# Side-chain replacements in a minibinder directed at VapC26

The site on ribonuclease VapC26 from Mycobacterium tuberculosis posed a problem of mixed chemistry. Arginine and lysine side chains lay among acidic groups, exposed isoleucines and a glycine-rich loop, so a binder had to accommodate charge, nonpolar surface and bare backbone within a small area.

Target sequence: MIIDTSALLAYFDAAEPDHAAVSECIDSSADALVVSPYVVAELDYLVATRVGVDAELAVLRELAGGAWELANCGAAEIEQAARIVTKYQDQRIGIADAANVVLADRYRTRTILTLDRRHFSALRPIGGGRFTVIP

Starting minibinder, 94 residues: SLEEEFEEVLEKMLEILEEVAEGNLNFKEEYDFGGELEEYQDRAFDLASKSELLVDMSIEVWDIIDEVEDLDDEETLEKAMEIIENVIEELENQ

The two are predicted to dock like this:
Amino acid sequence: MIIDTSALLAYFDAAEPDHAAVSECIDSSADALVVSPYVVAELDYLVATRVGVDAELAVLRELAGGAWELANCGAAEIEQAARIVTKYQDQRIGIADAANVVLADRYRTRTILTLDRRHFSALRPIGGGRFTVIP
Amino acid sequence: SLEEEFEEVLEKMLEILEEVAEGNLNFKEEYDFGGELEEYQDRAFDLASKSELLVDMSIEVWDIIDEVEDLDDEETLEKAMEIIENVIEELENQ
């Protein structure tokens, strides 16, 4: 499954209303837990600014711990992401959303774990069809 | 060449859409994950990632195929077939 920033924020915050639902999706998954470098950067920034550096470091240690598929995004992935941005330019999506579409294709999955349901419902998998948005 | 492979993929996509228009195939089954149209579309996108010439063509095809699913009508299906035919013709004239 491809995991978006909003879901990871809820996963790392036990007080978040959606924490239990997100945790169940992650803990029950037999599939790779795919996280893009752009999602990592967004999560890092938000945790550092909203909570503080001690929480930021704890999150980074968890991400480095081997339970997560930390995807690589090089020149080829950025080029493909630029096409996604072009397709959806009226919606003004960013690199994090576009990279998630690219990585869904690379990992041959349609499952997106996010709390931003409307946003990802408007995006299409590269080959066609529809994303499965959870929780 | 990449252009020849891209053209061949578009020809297969056009054949599928023609069979849908004739009532011999179901568009949603071909468009859904693992369907032949989905697989050819994914292949077209991948081939176009290697050529600036093909990028705009691949986006135009991708947009119209998604529109067929959105509108689910005969007019949009016929428009998609026409757009793909025009792209194939453009490739052949290079």

All structures and outcomes, whether gains, losses or no change, were computational predictions, not measurements. At each step, replacements were made in the template, meaning the best design up to that point.

(1) E38S, in binder helix 2, ranked better than the starting design. The glutamate had formed salt bridges with target R108 and R110 and rested against G127. Serine instead hydrogen-bonded to target R110 and the backbone of G127, while binder D46 came near the like-charged target D105. A small, neutral hydroxyl side chain may have fitted beside the target loop better than a carboxylate. The variant became the template.

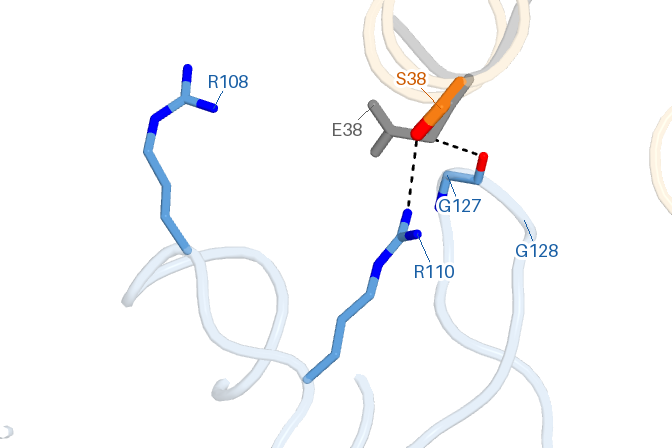
E38S with target R108, R110, G127 and G128, showing the old side chain in gray, the new one in orange and target residues in blue. The close-ups each come from a single predicted structure, whose polar contacts are dashed; the discussion ignores those that don't recur across predictions.

(2) F45D, also in helix 2, was predicted to impair binding severely. The phenylalanine had lain against target Q80, R83, I84 and I126, whereas the aspartate variant could not be placed reliably. The likely cost was the exchange of a broad nonpolar contact for a charge that is expensive to bury beside isoleucines. F45 was retained.

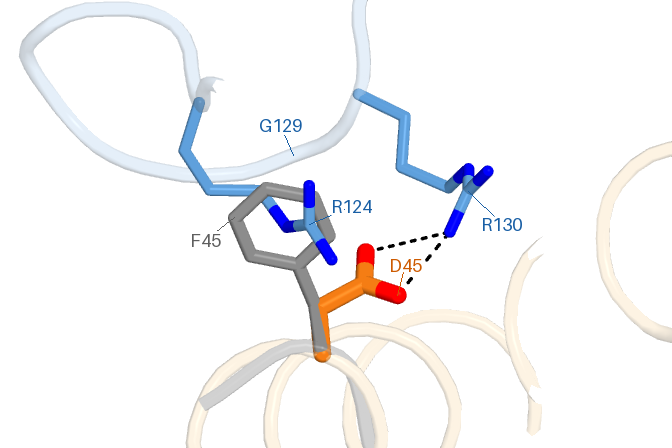
F45D, with the old binder superimposed on the new pose and target R124, G129 and R130 drawn.

(3) With Y31F, in a binder loop, predicted affinity fell. The tyrosine had hydrogen-bonded to target R124 and the backbone of G129, and had packed against G128 and G129. Phenylalanine lacks only the hydroxyl, which suggested that this group mattered in this template, although the variant gave no dependable structure to confirm it. Tyrosine stayed.

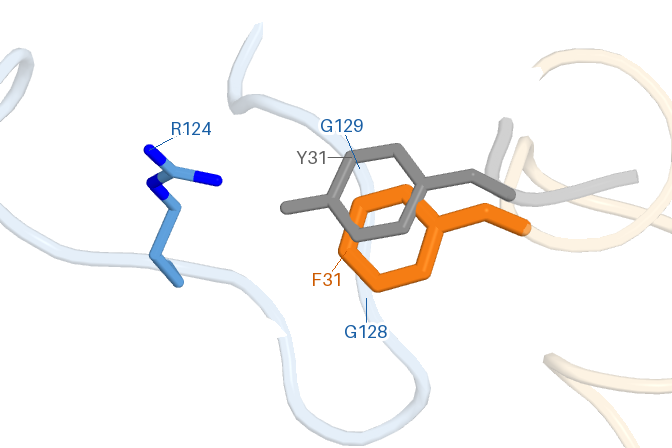
Y31F beside target R124, G128 and G129.

(4) The pair Q41N and E69Y was disfavored by the calculation. In helix 2, binder Q41 had touched target G127 and hydrogen-bonded to its backbone; in helix 3, binder E69 had paired with target R124 and R130. The new contacts were uncertain. A shorter amide might have fallen short of the loop, and tyrosine could not form salt bridges, but the effects were not separable. Neither replacement was kept.

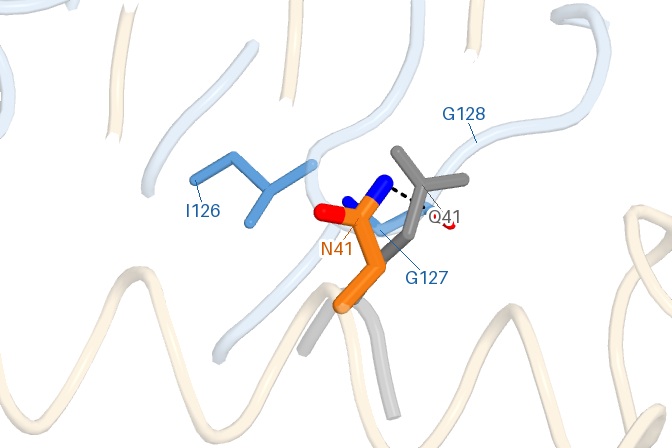
Q41N with target I126, G127 and G128.

(5) F33Q together with A48Y ranked far worse than the template. Binder loop residue F33 had leaned on target R110, and A48 in binder helix 2 had only grazed target R83. No trustworthy arrangement of the complex emerged. Either the loss of a ring at position 33 or the added bulk at position 48 could have been responsible, and the pair was discarded.

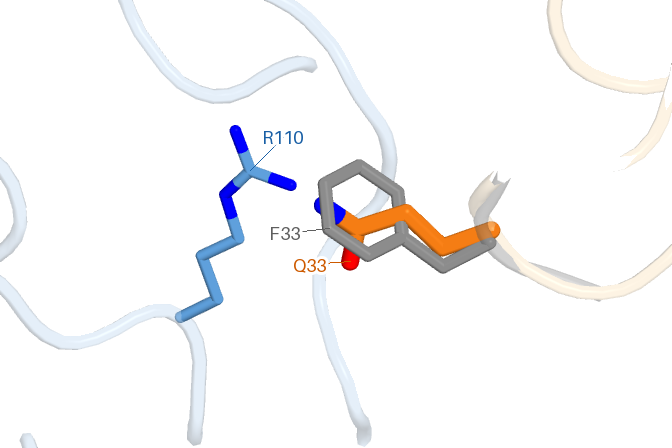
F33Q and target R110, with the old binder overlaid on the new pose.

(6) Combining S38H with S49Y lowered predicted affinity. Binder S38 had hydrogen-bonded to target R110 and the G127 backbone, while S49, farther along helix 2, had made marginal contact with target E79, Q80 and R83. Both replacements put a ring where a small side chain had been, so crowding was plausible. The variant's placement was unresolved, and neither could be blamed individually. Both serines remained.

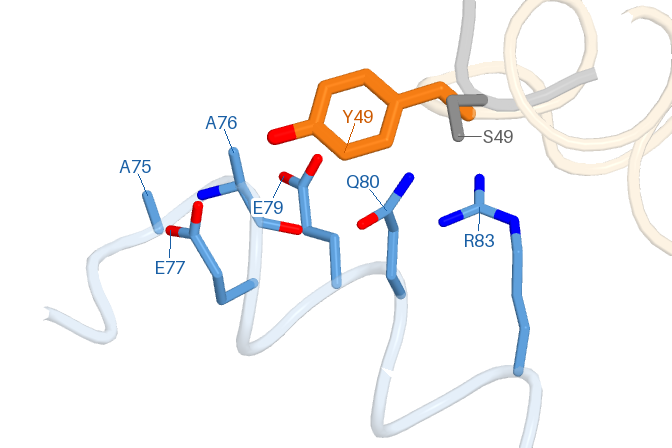
S49Y with target A75, A76, E77, E79, Q80 and R83.

(7) F33Q alone left the ranking essentially unchanged. Glutamine lay against target R110 as phenylalanine had. The hydrogen bonds from binder S38 to target R110 and from binder Q41 to target G127 disappeared, but so did the close approach of binder D46 to target D105. This tolerance pointed to A48Y, alone or in combination, as the source of the loss in step 5. The template kept F33.

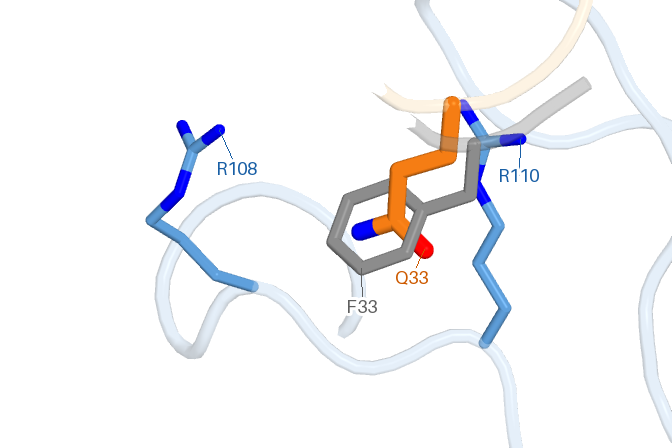
F33Q beside target R108 and R110.

(8) The calculation strongly disfavored F33E with E69Y. These replacements removed the binder ring that had contacted target R110 and the carboxylate that had bridged to target R124 and R130. The model did not establish what took the place of those interactions, and this step alone could not apportion the loss. The template was unchanged.

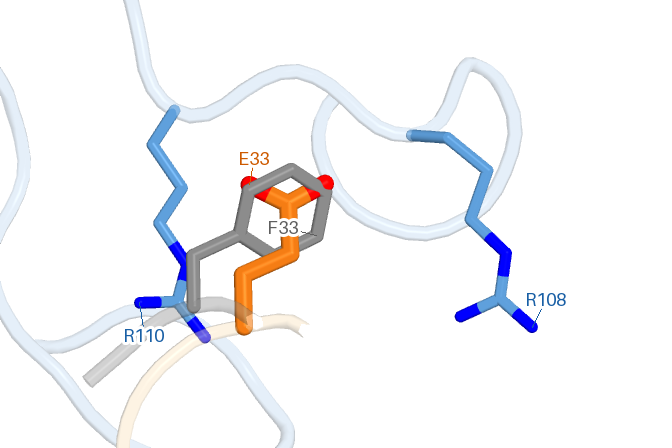
F33E with target R108 and R110.

(9) For A48G with E69Y, predicted affinity fell sharply. Binder A48 had made only glancing contact with target R83, so its contacts explained little, though glycine may have destabilized helix 2. Tyrosine again removed the charge facing target R124 and R130, and no reliable complex was obtained. Every variant carrying E69Y had ranked below the template, but always with a second replacement present. This pair was also dropped.

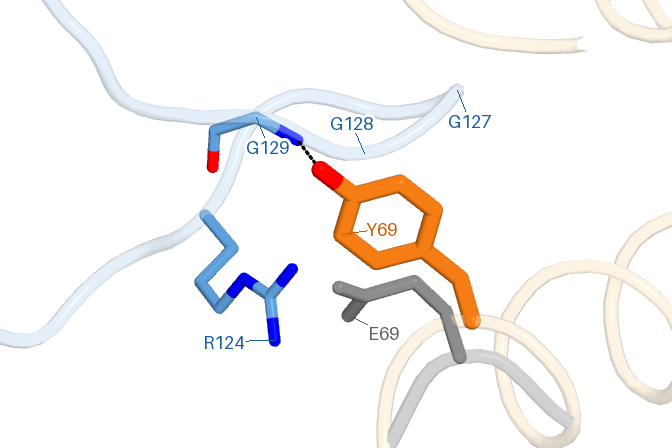
E69Y with target R124, G127, G128 and G129, the old binder being superimposed on the new pose.

(10) S38D ranked far worse. It replaced the serine that had hydrogen-bonded to target R110 and the G127 backbone, and left the binding geometry undetermined. Both acidic residues had now ranked below serine here, despite the nearby target arginines. Aspartate may have held its charge too close to the loop's carbonyl groups, to which it could not donate a hydrogen bond. S38 was preserved.

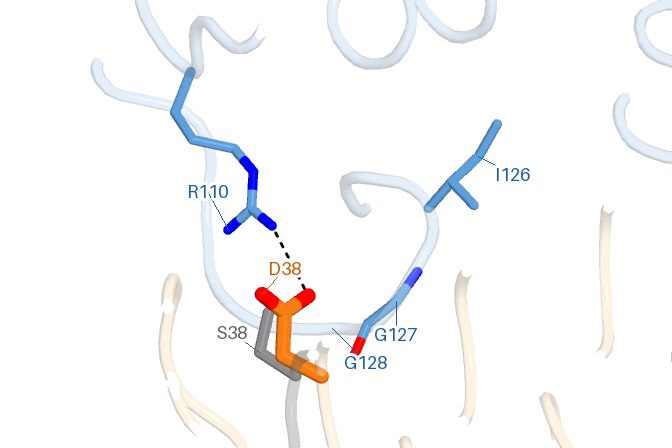
S38D with target R110, I126, G127 and G128.

(11) Q41M was predicted to impair binding. Methionine contacted target G127 and G128 but lacked the glutamine's hydrogen bond to the G127 backbone. Elsewhere, binder W62 gained contact with target P125, and binder D46 no longer lay close to target D105. A polar amide probably suited the exposed backbone better, although the same bond had vanished without penalty in step 7 and so was an incomplete explanation. The template kept Q41.

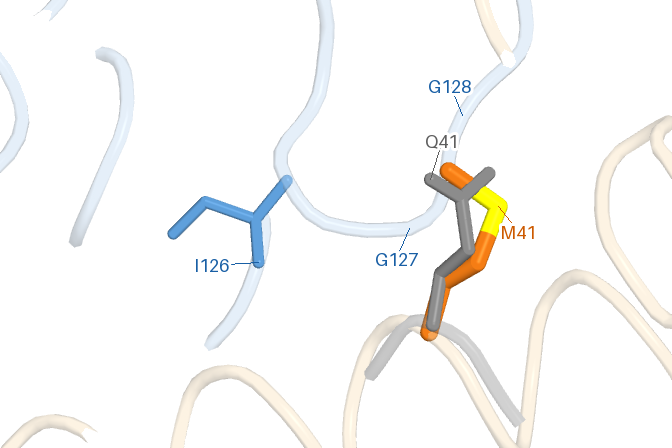
Q41M beside target I126, G127 and G128.

(12) F33E on its own caused a large fall in predicted affinity. The ring that had rested on target R110 was gone, and no credible placement showed a salt bridge in its stead. Because the similarly sized glutamine had been tolerated, the negative charge seemed the likelier cause, though the contacts did not explain why it failed beside an arginine. F33E was thus sufficient for a loss of the kind seen in step 8, and it was not adopted.

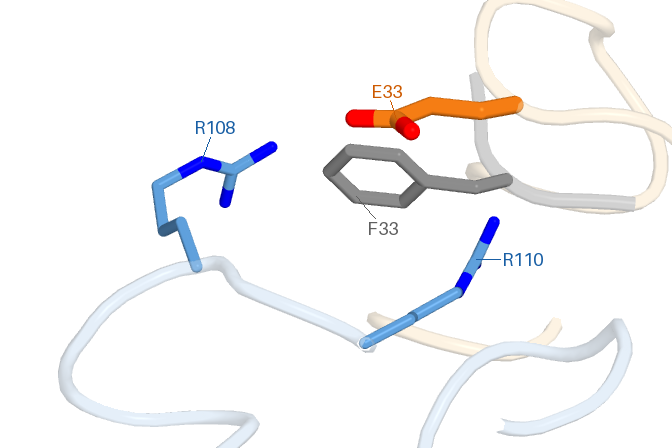
The F33E replacement, drawn with target R108 and R110.

(13) A48E was heavily disfavored by the calculation. The alanine had scarcely reached target R83, and the glutamate variant could not be positioned with any certainty, so the contacts offered no explanation. Taken with the paired tyrosine and glycine replacements, the result suggested a preference for a small, helix-forming residue here. Alanine remained.

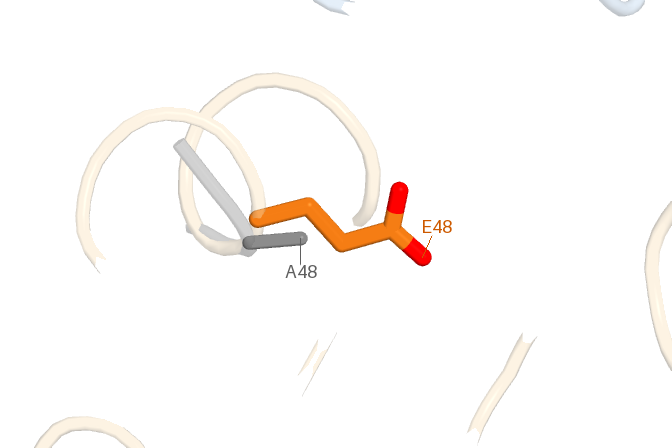
A48E, with the old binder overlaid on the new pose and no target residue near enough to be drawn.

(14) D42R, in helix 2, was predicted to improve binding greatly. The aspartate had hydrogen-bonded to the backbone of target G127 but sat near the like-charged D105. Arginine formed a salt bridge with target D105 and packed against D105, R108, I126 and G127. Turning repulsion into attraction, with added packing, apparently outweighed its proximity to the positive R108. Binder D32 also gained a salt bridge with target R110, and binder Y31 and S38 settled against target G127. Y31 lost its hydrogen bonds and its contact with target G129, so these were dispensable in the new setting. The variant became the template.

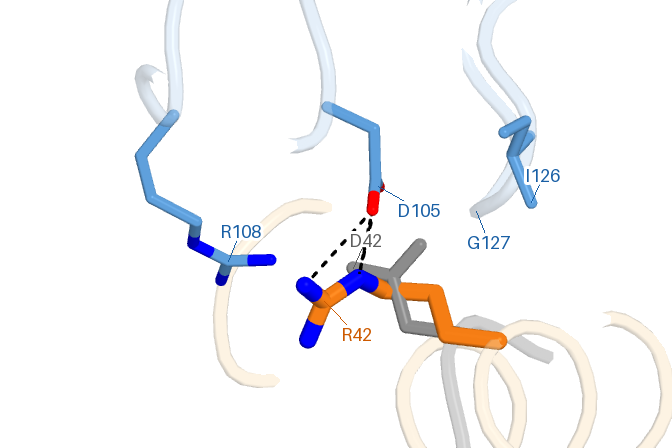
D42R with target D105, R108, I126 and G127.

(15) With D32E and D66E together, predicted affinity rose. In the binder loop, position 32 gave up its salt bridge with target R110 and kept only a faint contact. In helix 3, binder E66 paired with target K87 and lay against R124, as the aspartate had. Binder A48 and S49 gained backbone hydrogen bonds with target R83. The longer side chains may have let the binder settle slightly differently, but their own contacts did not explain the gain, and neither could be credited alone. Both were carried forward.

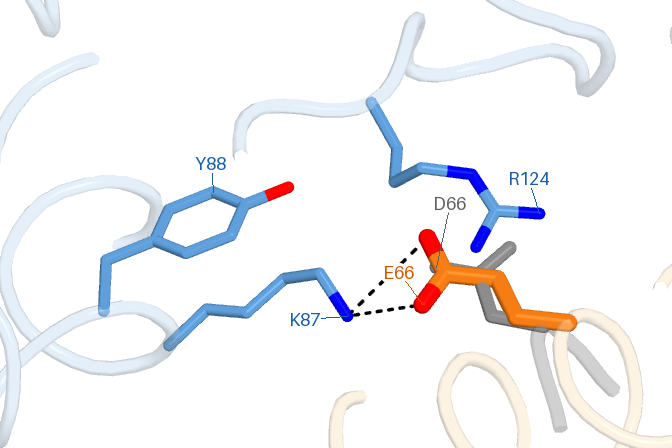
D66E with target K87, Y88 and R124.

The best design carried D32E, E38S, D42R and D66E. It ranked far better than the start, and its interface was predicted with confidence.

Final sequence: SLEEEFEEVLEKMLEILEEVAEGNLNFKEEYEFGGELSEYQRRAFDLASKSELLVDMSIEVWDIIEEVEDLDDEETLEKAMEIIENVIEELENQ

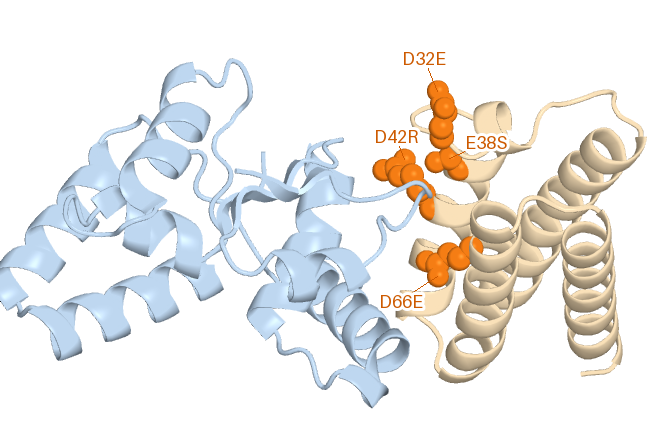
The final complex, with the target in pale blue, the binder in pale orange and side chains that differ from the start as orange spheres.

Overall, the predictions favored a nonpolar center bordered by specifically placed charges. Binder F45 and W62 covered target I84 and I126, while binder V55 and I59 lay against target R83, T86 and K87. Of these binder residues, only F45 was tested. Acidic side chains at binder positions 63, 66, 69 and 70 met target K87, R124 and R130, whereas position 42 was much better served by arginine, opposite target D105. Along the target's glycine-rich loop, the calculation preferred tyrosine at binder position 31, serine at 38 and glutamine at 41. Position 33 accepted an uncharged residue, phenylalanine or glutamine, against target R110.

The predictions argued against acidic residues at binder positions 33, 38, 42, 45 and 48, even though the site was rich in arginine. Rings at 38, 48, 49 and 69, and glycine at 48, were also disfavored, although that evidence came only from paired replacements.